User: What surface does this minibinder cover on the JAB1/MPN/MOV34 metalloenzyme domain-containing protein from Halobacillus?

Target: MEWVEVRIAQQLYQQMVDHGYTSLPNEACGMASGKDGQIEQVWPLVNERPSPHRFFVSKSIVFSTLEAIEQSGQQVLAIYHTHPGTAPVPSSYDLQSHPDTKVKMLIISYKFTPPHSACYSVLSGRYVKHPFHIGDR

Starting binder: DEEEEEEYEAYLEFMDRVEELLDEVEETGSEDYQPVLMWFFVVFARLIRKFKKKIKKTKSKKSRKRYKKILKKLKKIKKRISKAMDDLEERYQ

Computed backbone of the complex, before any changes:
Amino acid sequence: MEWVEVRIAQQLYQQMVDHGYTSLPNEACGMASGKDGQIEQVWPLVNERPSPHRFFVSKSIVFSTLEAIEQSGQQVLAIYHTHPGTAPVPSSYDLQSHPDTKVKMLIISYKFTPPHSACYSVLSGRYVKHPFHIGDR
Amino acid sequence: DEEEEEEYEAYLEFMDRVEELLDEVEETGSEDYQPVLMWFFVVFARLIRKFKKKIKKTKSKKSRKRYKKILKKLKKIKKRISKAMDDLEERYQ
Repeated sequence: MEWVEVRIAQQLYQQMVDHGYTSLPNEACGMASGKDGQIEQVWPLVNERPSPHRFFVSKSIVFSTLEAIEQSGQQVLAIYHTHPGTAPVPSSYDLQSHPDTKVKMLIISYKFTPPHSACYSVLSGRYVKHPFHIGDR
Repeated sequence: DEEEEEEYEAYLEFMDRVEELLDEVEETGSEDYQPVLMWFFVVFARLIRKFKKKIKKTKSKKSRKRYKKILKKLKKIKKRISKAMDDLEERYQ
């Protein structure tokens, strides 16, 4: 198990935040890709069944996004989604346990202004807050 | 050694829990499962790549055999995830 901080430049983070703002009152979701804990690209996805409590992304879109990430020479580092009105804590559906997969869960909450975010990893069947840094490099 | 054994058992338990979820998804057909299916599709794609690399790099026959068992099960479950996503999309068009 390796403790690798997830890092994102402010400009890229703002893309996620703006995506969430434009989707309110509904959830938004997407992927973040890069290398060695550094997010280098954000991939907003369309919530195909708009809802304030869940998102729906078709398999074809998920697959094509994963292919694009691979073709760019990057890896999926995190999947993000937004909470329009609740804290940035995993929901019951987000809490499915799994081993260390290296894919982090990033939640951006609009319960507060400005939004609060939290990053989680799954270790041995539990969510553990993961170090997340927003800033220049 | 003991750490590898614990990790191996954790993957088996995780895959069993995903299969239990898939049984529920297949039985109910609720679109409420779409977000978690997307998560597993991404996670299983990453895990399949991880174990393909582990199989190539390991020198231990015992470890390689374990990794191959995990990889085979990951692929089988990913196909179930993929089908579940297709079924939900078709049902809620």

Expert: It covers a hydrophobic patch around the target's F55, V62, L66 and I79, bordered by loops carrying charged residues. The binder's second helix lies across it, flanked by the first and third. All structures and binding outcomes here are computed predictions, not measurements.

User: The starting binder is the incumbent, the design to beat. How do R17W and F41N fare?

Expert: R17 in helix 1 has no lasting contact, while F41 in helix 2 rests against target K59, V62, F63 and L66. The variant is far inferior by the score and cannot be placed reliably. Asparagine probably suits that greasy patch poorly, though neither change is isolated.

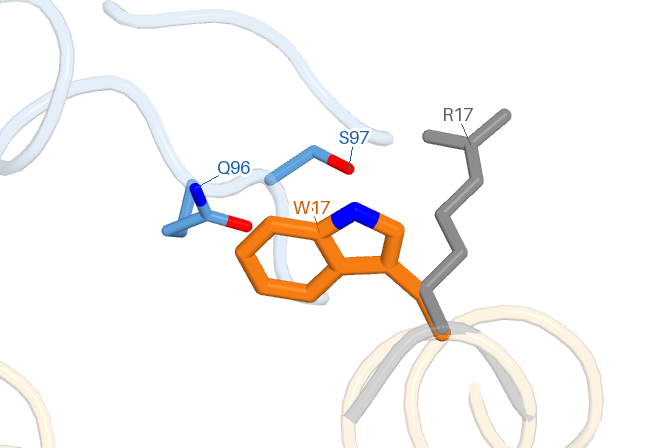
R17W overlaid on the earlier pose near target Q96 and S97, with the old side chain gray, the new orange and target residues blue. Dashes in these pictures mark polar contacts in a single prediction; the text counts only contacts that most of the models share.

User: What about Y11F with K50R?

Expert: Y11 in helix 1 leans on target P99, and K50 in helix 2 grazes target D100. By the score, this pair is inferior. Neither replacement holds a steady contact, so losing touch with that loop may be the cost.

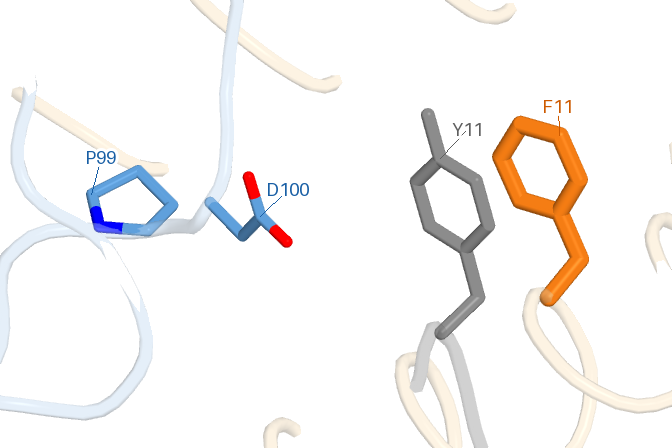
Y11F near target P99 and D100.

User: And F41L with R46K?

Expert: F41 covers the hydrophobic patch. Further along helix 2, R46 hydrogen-bonds to the target's V76 backbone and lies against its K102 and V103. The result is inferior, with no dependable pose. Leucine's smaller surface or lysine's more limited hydrogen bonding could be responsible.

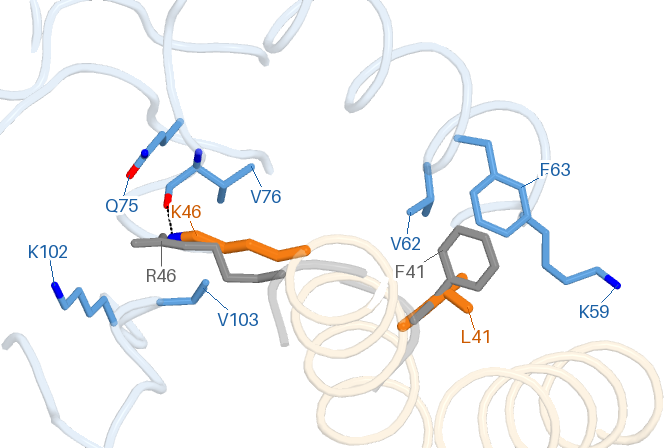
F41L and R46K with target V62, F63, V76 and K102.

User: What do V43T and M85F do?

Expert: V43 in helix 2 meets target T101, and M85 in helix 3 meets target K59. The score is about level, so the incumbent stays. T43 skims target P99 and D100, and binder R46 gains a salt bridge to that aspartate. F85 still meets the lysine, suggesting either nonpolar side chain can cover its stalk.

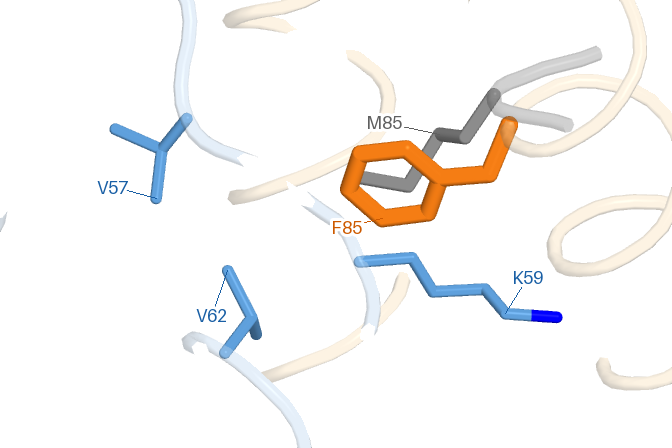
M85F beside target V57, K59 and V62.

User: How does the round with E31D and E89K go?

Expert: E31 in helix 2 forms a salt bridge with the target's R49 and touches its F56. E89 in helix 3 contacts target F56 and S58 and hydrogen-bonds to the K59 backbone. This variant proves far inferior, and its placement is uncertain. Aspartate may fall short of the arginine, and lysine's side chain cannot accept a hydrogen bond.

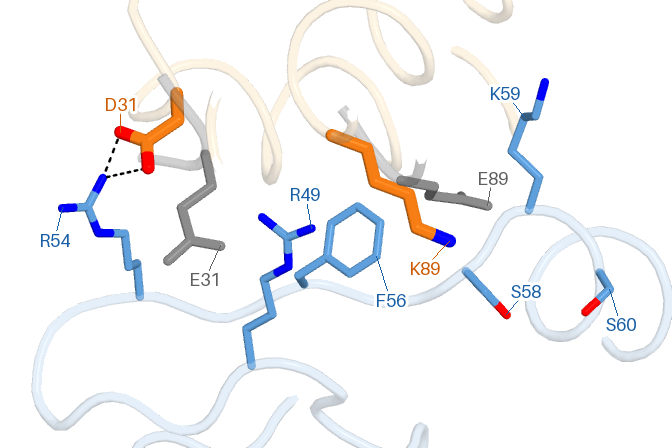
E89K and E31D with target R49, F56, S58 and K59.

User: What of Q34E and L47F?

Expert: Both are in helix 2. Q34 touches target F56 and hydrogen-bonds to the V57 backbone, while L47 meets target T101. The pair is inferior by the score, without a settled pose. Losing glutamine's hydrogen-bond donor might matter, as might the bulkier ring.

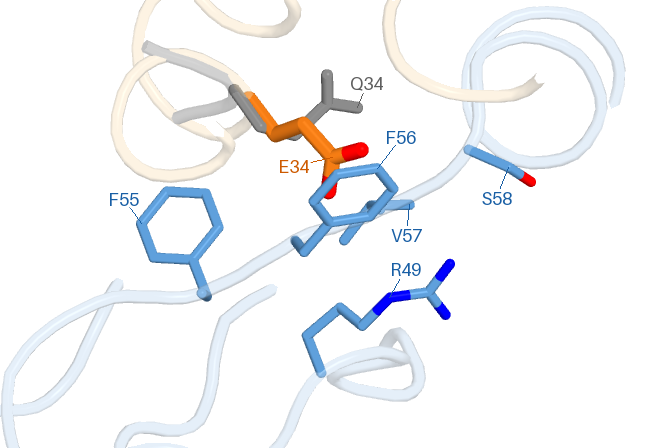
Q34E overlaid on the earlier pose near target F56 and V57.

User: And M38L with Y92A?

Expert: M38 in helix 2 nestles against target F55, V57 and V62, and the backbone of Y92 in helix 3 bonds to target R49. It is roughly a tie, and neither change is kept. The binder shifts, with L38 reaching target F55, V62 and I79, and A92 target R54 and F56. New helix 1 contacts may offset the polar links lost by binder D32 and Q34.

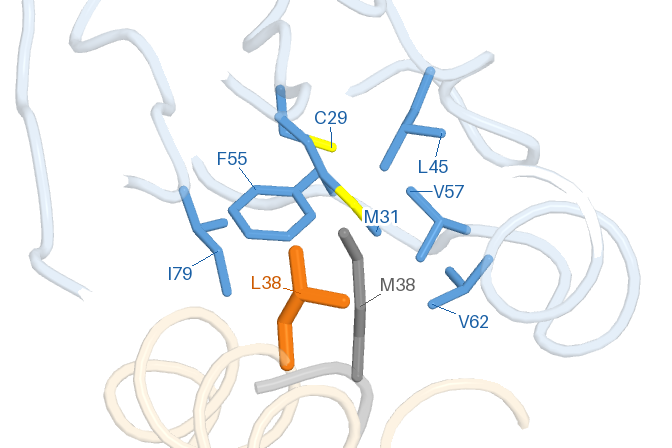
M38L among target F55, V57, V62 and I79.

User: What happens with E31Q and Q34R?

Expert: The original residues hold the target's R49 and V57 backbone, respectively. By the score the variant is far inferior, and no clear pose emerges. Removing an acid and adding a base near the target's arginines probably spoils the charge match.

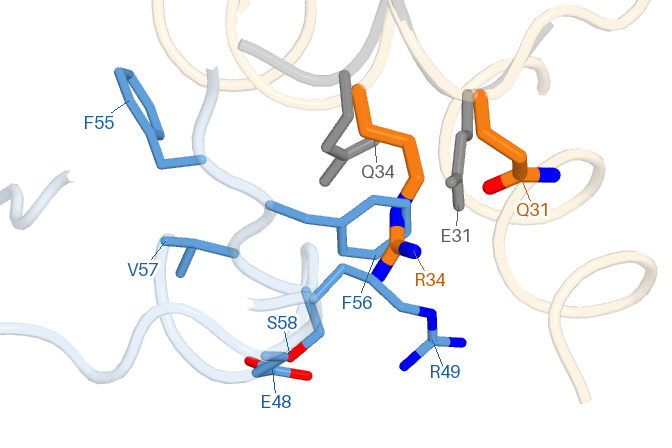
Q34R and E31Q overlaid on the earlier pose near target R49, F56 and V57.

User: Suppose F41L comes with M85I?

Expert: Both old residues touch target K59, with F41 also covering the adjoining patch. This combination is far inferior and has no trustworthy placement. Every variant replacing F41 loses ground, suggesting its ring matters, though each carries another change.

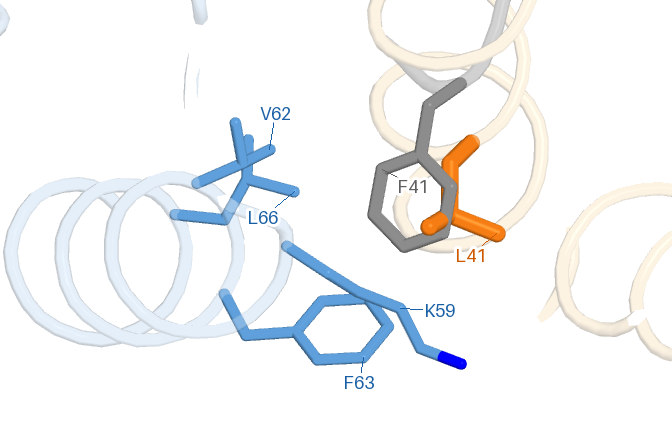
F41L with target K59, V62, F63 and L66.

User: How about Y33E and V42A?

Expert: In helix 2, Y33 brushes target Y93, and V42 sits against target L66, V76 and I79. The score marks this pair as inferior. Its pose is unresolved, but alanine plausibly leaves a hydrophobic gap.

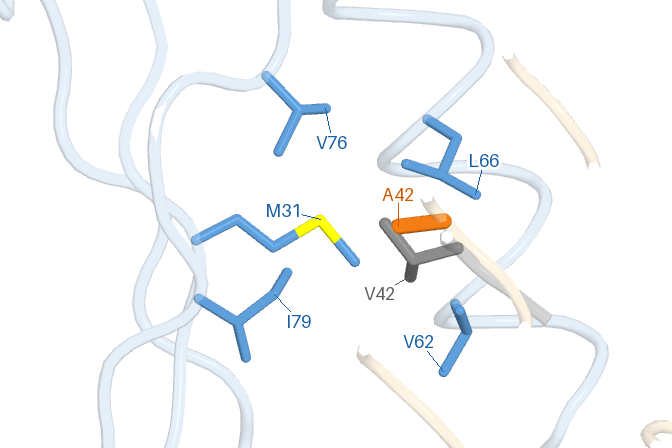
V42A facing target L66, V76 and I79.

User: What comes of E24K and K50E?

Expert: E24 in helix 1 has no stable contact, and K50 just reaches target D100. The variant is superior by the score and becomes the incumbent. K24 stays unengaged, and E50 grazes target Q75. Binder W39 picks up target V122, while binder R46 bonds to the target's K102 backbone. The changed residues' own contacts do not explain the gain.

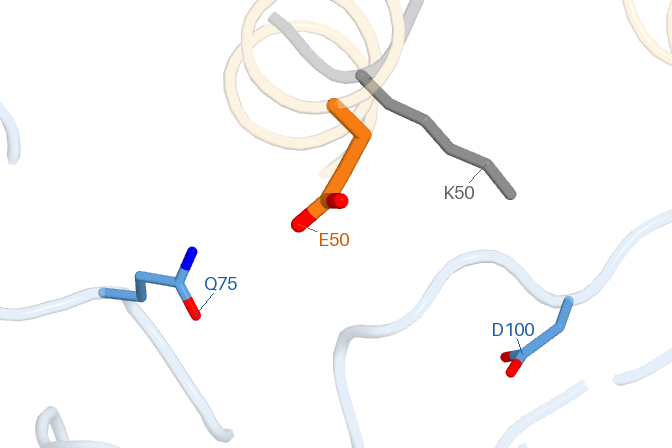
K50E near target Q75 and D100.

User: From there, what do Q34L and K53R do?

Expert: Q34 holds target F56 and the V57 backbone, while K53 in helix 2 lightly touches target Q75. The outcome is far inferior, with no reliable pose. Leucine cannot make that hydrogen bond. Glutamate and arginine here also accompany losses, hinting that the neutral amide fits best.

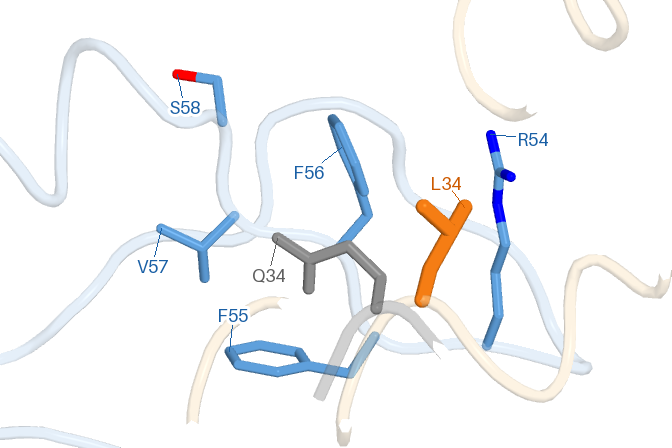
Q34L beside target F55, F56 and V57.

User: And F40S with V43N?

Expert: F40 in helix 2 has no persistent partner, and V43 rests on target T101 and V103. Far superior by the score, this variant becomes the incumbent. S40 hydrogen-bonds to target S97, while N43 bonds to that serine's backbone and touches target P99. Small polar groups seem to suit this loop's hydrogen-bonding sites, although the credit cannot be divided.

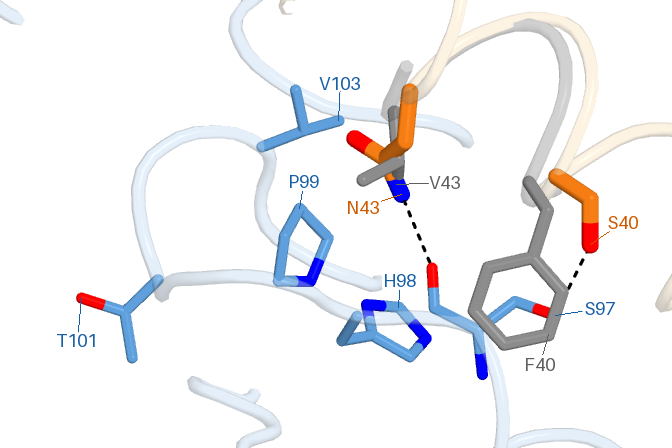
V43N and F40S with target S97, H98 and P99.

User: What about E13K and R46N?

Expert: E13 in helix 1 has no regular contact. R46 now forms a salt bridge with the target's D100 and lies along its V103 and like-charged K102. This round's variant is far inferior. K13 stays unengaged, N46 bonds to the target's V76 backbone, and the binder shifts, its F14 leaving target S97, H98 and P99. Losing arginine's reach and charge may be the cause.

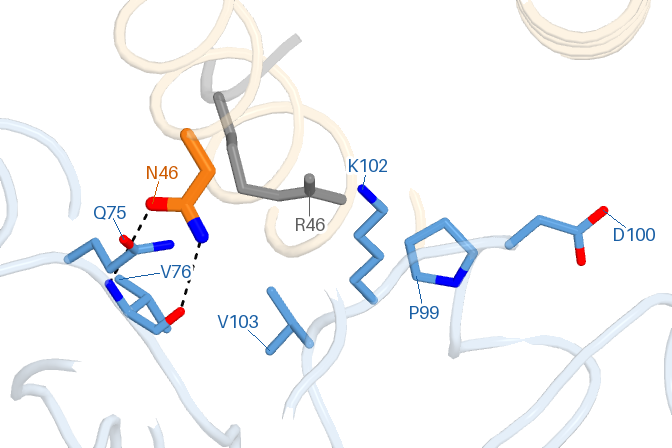
R46N near target V76, D100 and K102.

User: And R46N paired with E89D?

Expert: R46 pairs with target D100, while E89 contacts target R49, F56, S58 and K59. By the score, this too is far inferior. D89 keeps only the bond to the target's K59 backbone, and N46 again bonds to target V76. A similar shift recurs, pointing to R46N as its likely source.

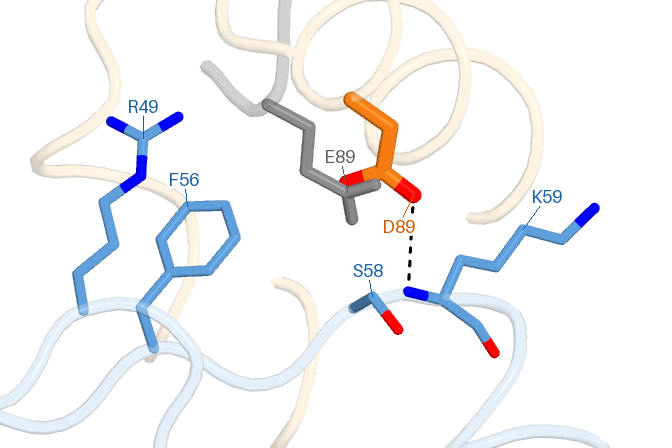
E89D with target R49, F56, S58 and K59.

User: How do E13K and Y92M fare?

Expert: E13 lacks a steady partner, while Y92 lies against target R49 and bonds to it through the backbone. The pair comes out far inferior. K13 remains free, and M92 retains those contacts and adds target F56. Binder F14, Y33 and P35 lose some packing, but the contacts hardly explain so large a drop.

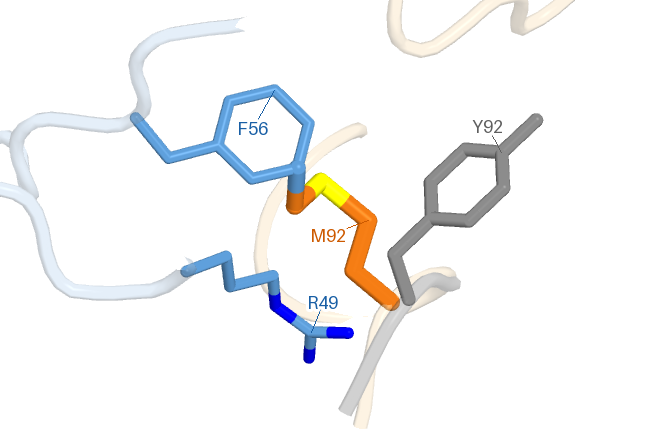
Y92M beside target R49 and F56.

User: Which design is best overall?

Expert: The incumbent carrying E24K, F40S, V43N and K50E is far superior to the start by the score, with a confidently predicted interface.

Final binder: DEEEEEEYEAYLEFMDRVEELLDKVEETGSEDYQPVLMWSFVNFARLIREFKKKIKKTKSKKSRKRYKKILKKLKKIKKRISKAMDDLEERYQ

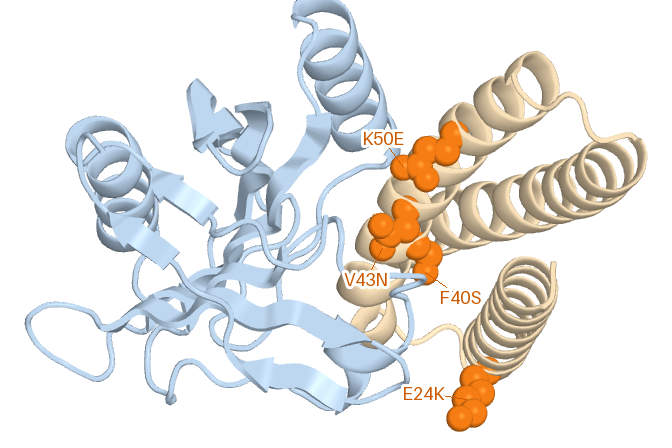
The final complex, with the target pale blue, the binder pale orange and changed side chains as orange spheres.

User: What does this target want from a binder?

Expert: The predictions favor a nonpolar face on helix 2, with M38, W39, F41 and V42 covering the patch around target V62, L66 and I79. Beside it they favor neutral hydrogen-bonding groups: Q34 for the target's V57 backbone, and S40 and N43 for its S97.

Complementary charges line the modelled rim. Binder E31 and D32 meet the target's arginines, binder R46 meets target D100, and binder E50 meets target K102. From helix 3, D86 and E89 hold target K59.

The predictions argue against shrinking binder positions 41, 42 or 46, replacing Q34, or disturbing E31 and E89. Because the changes come in pairs, each single-position preference remains an inference.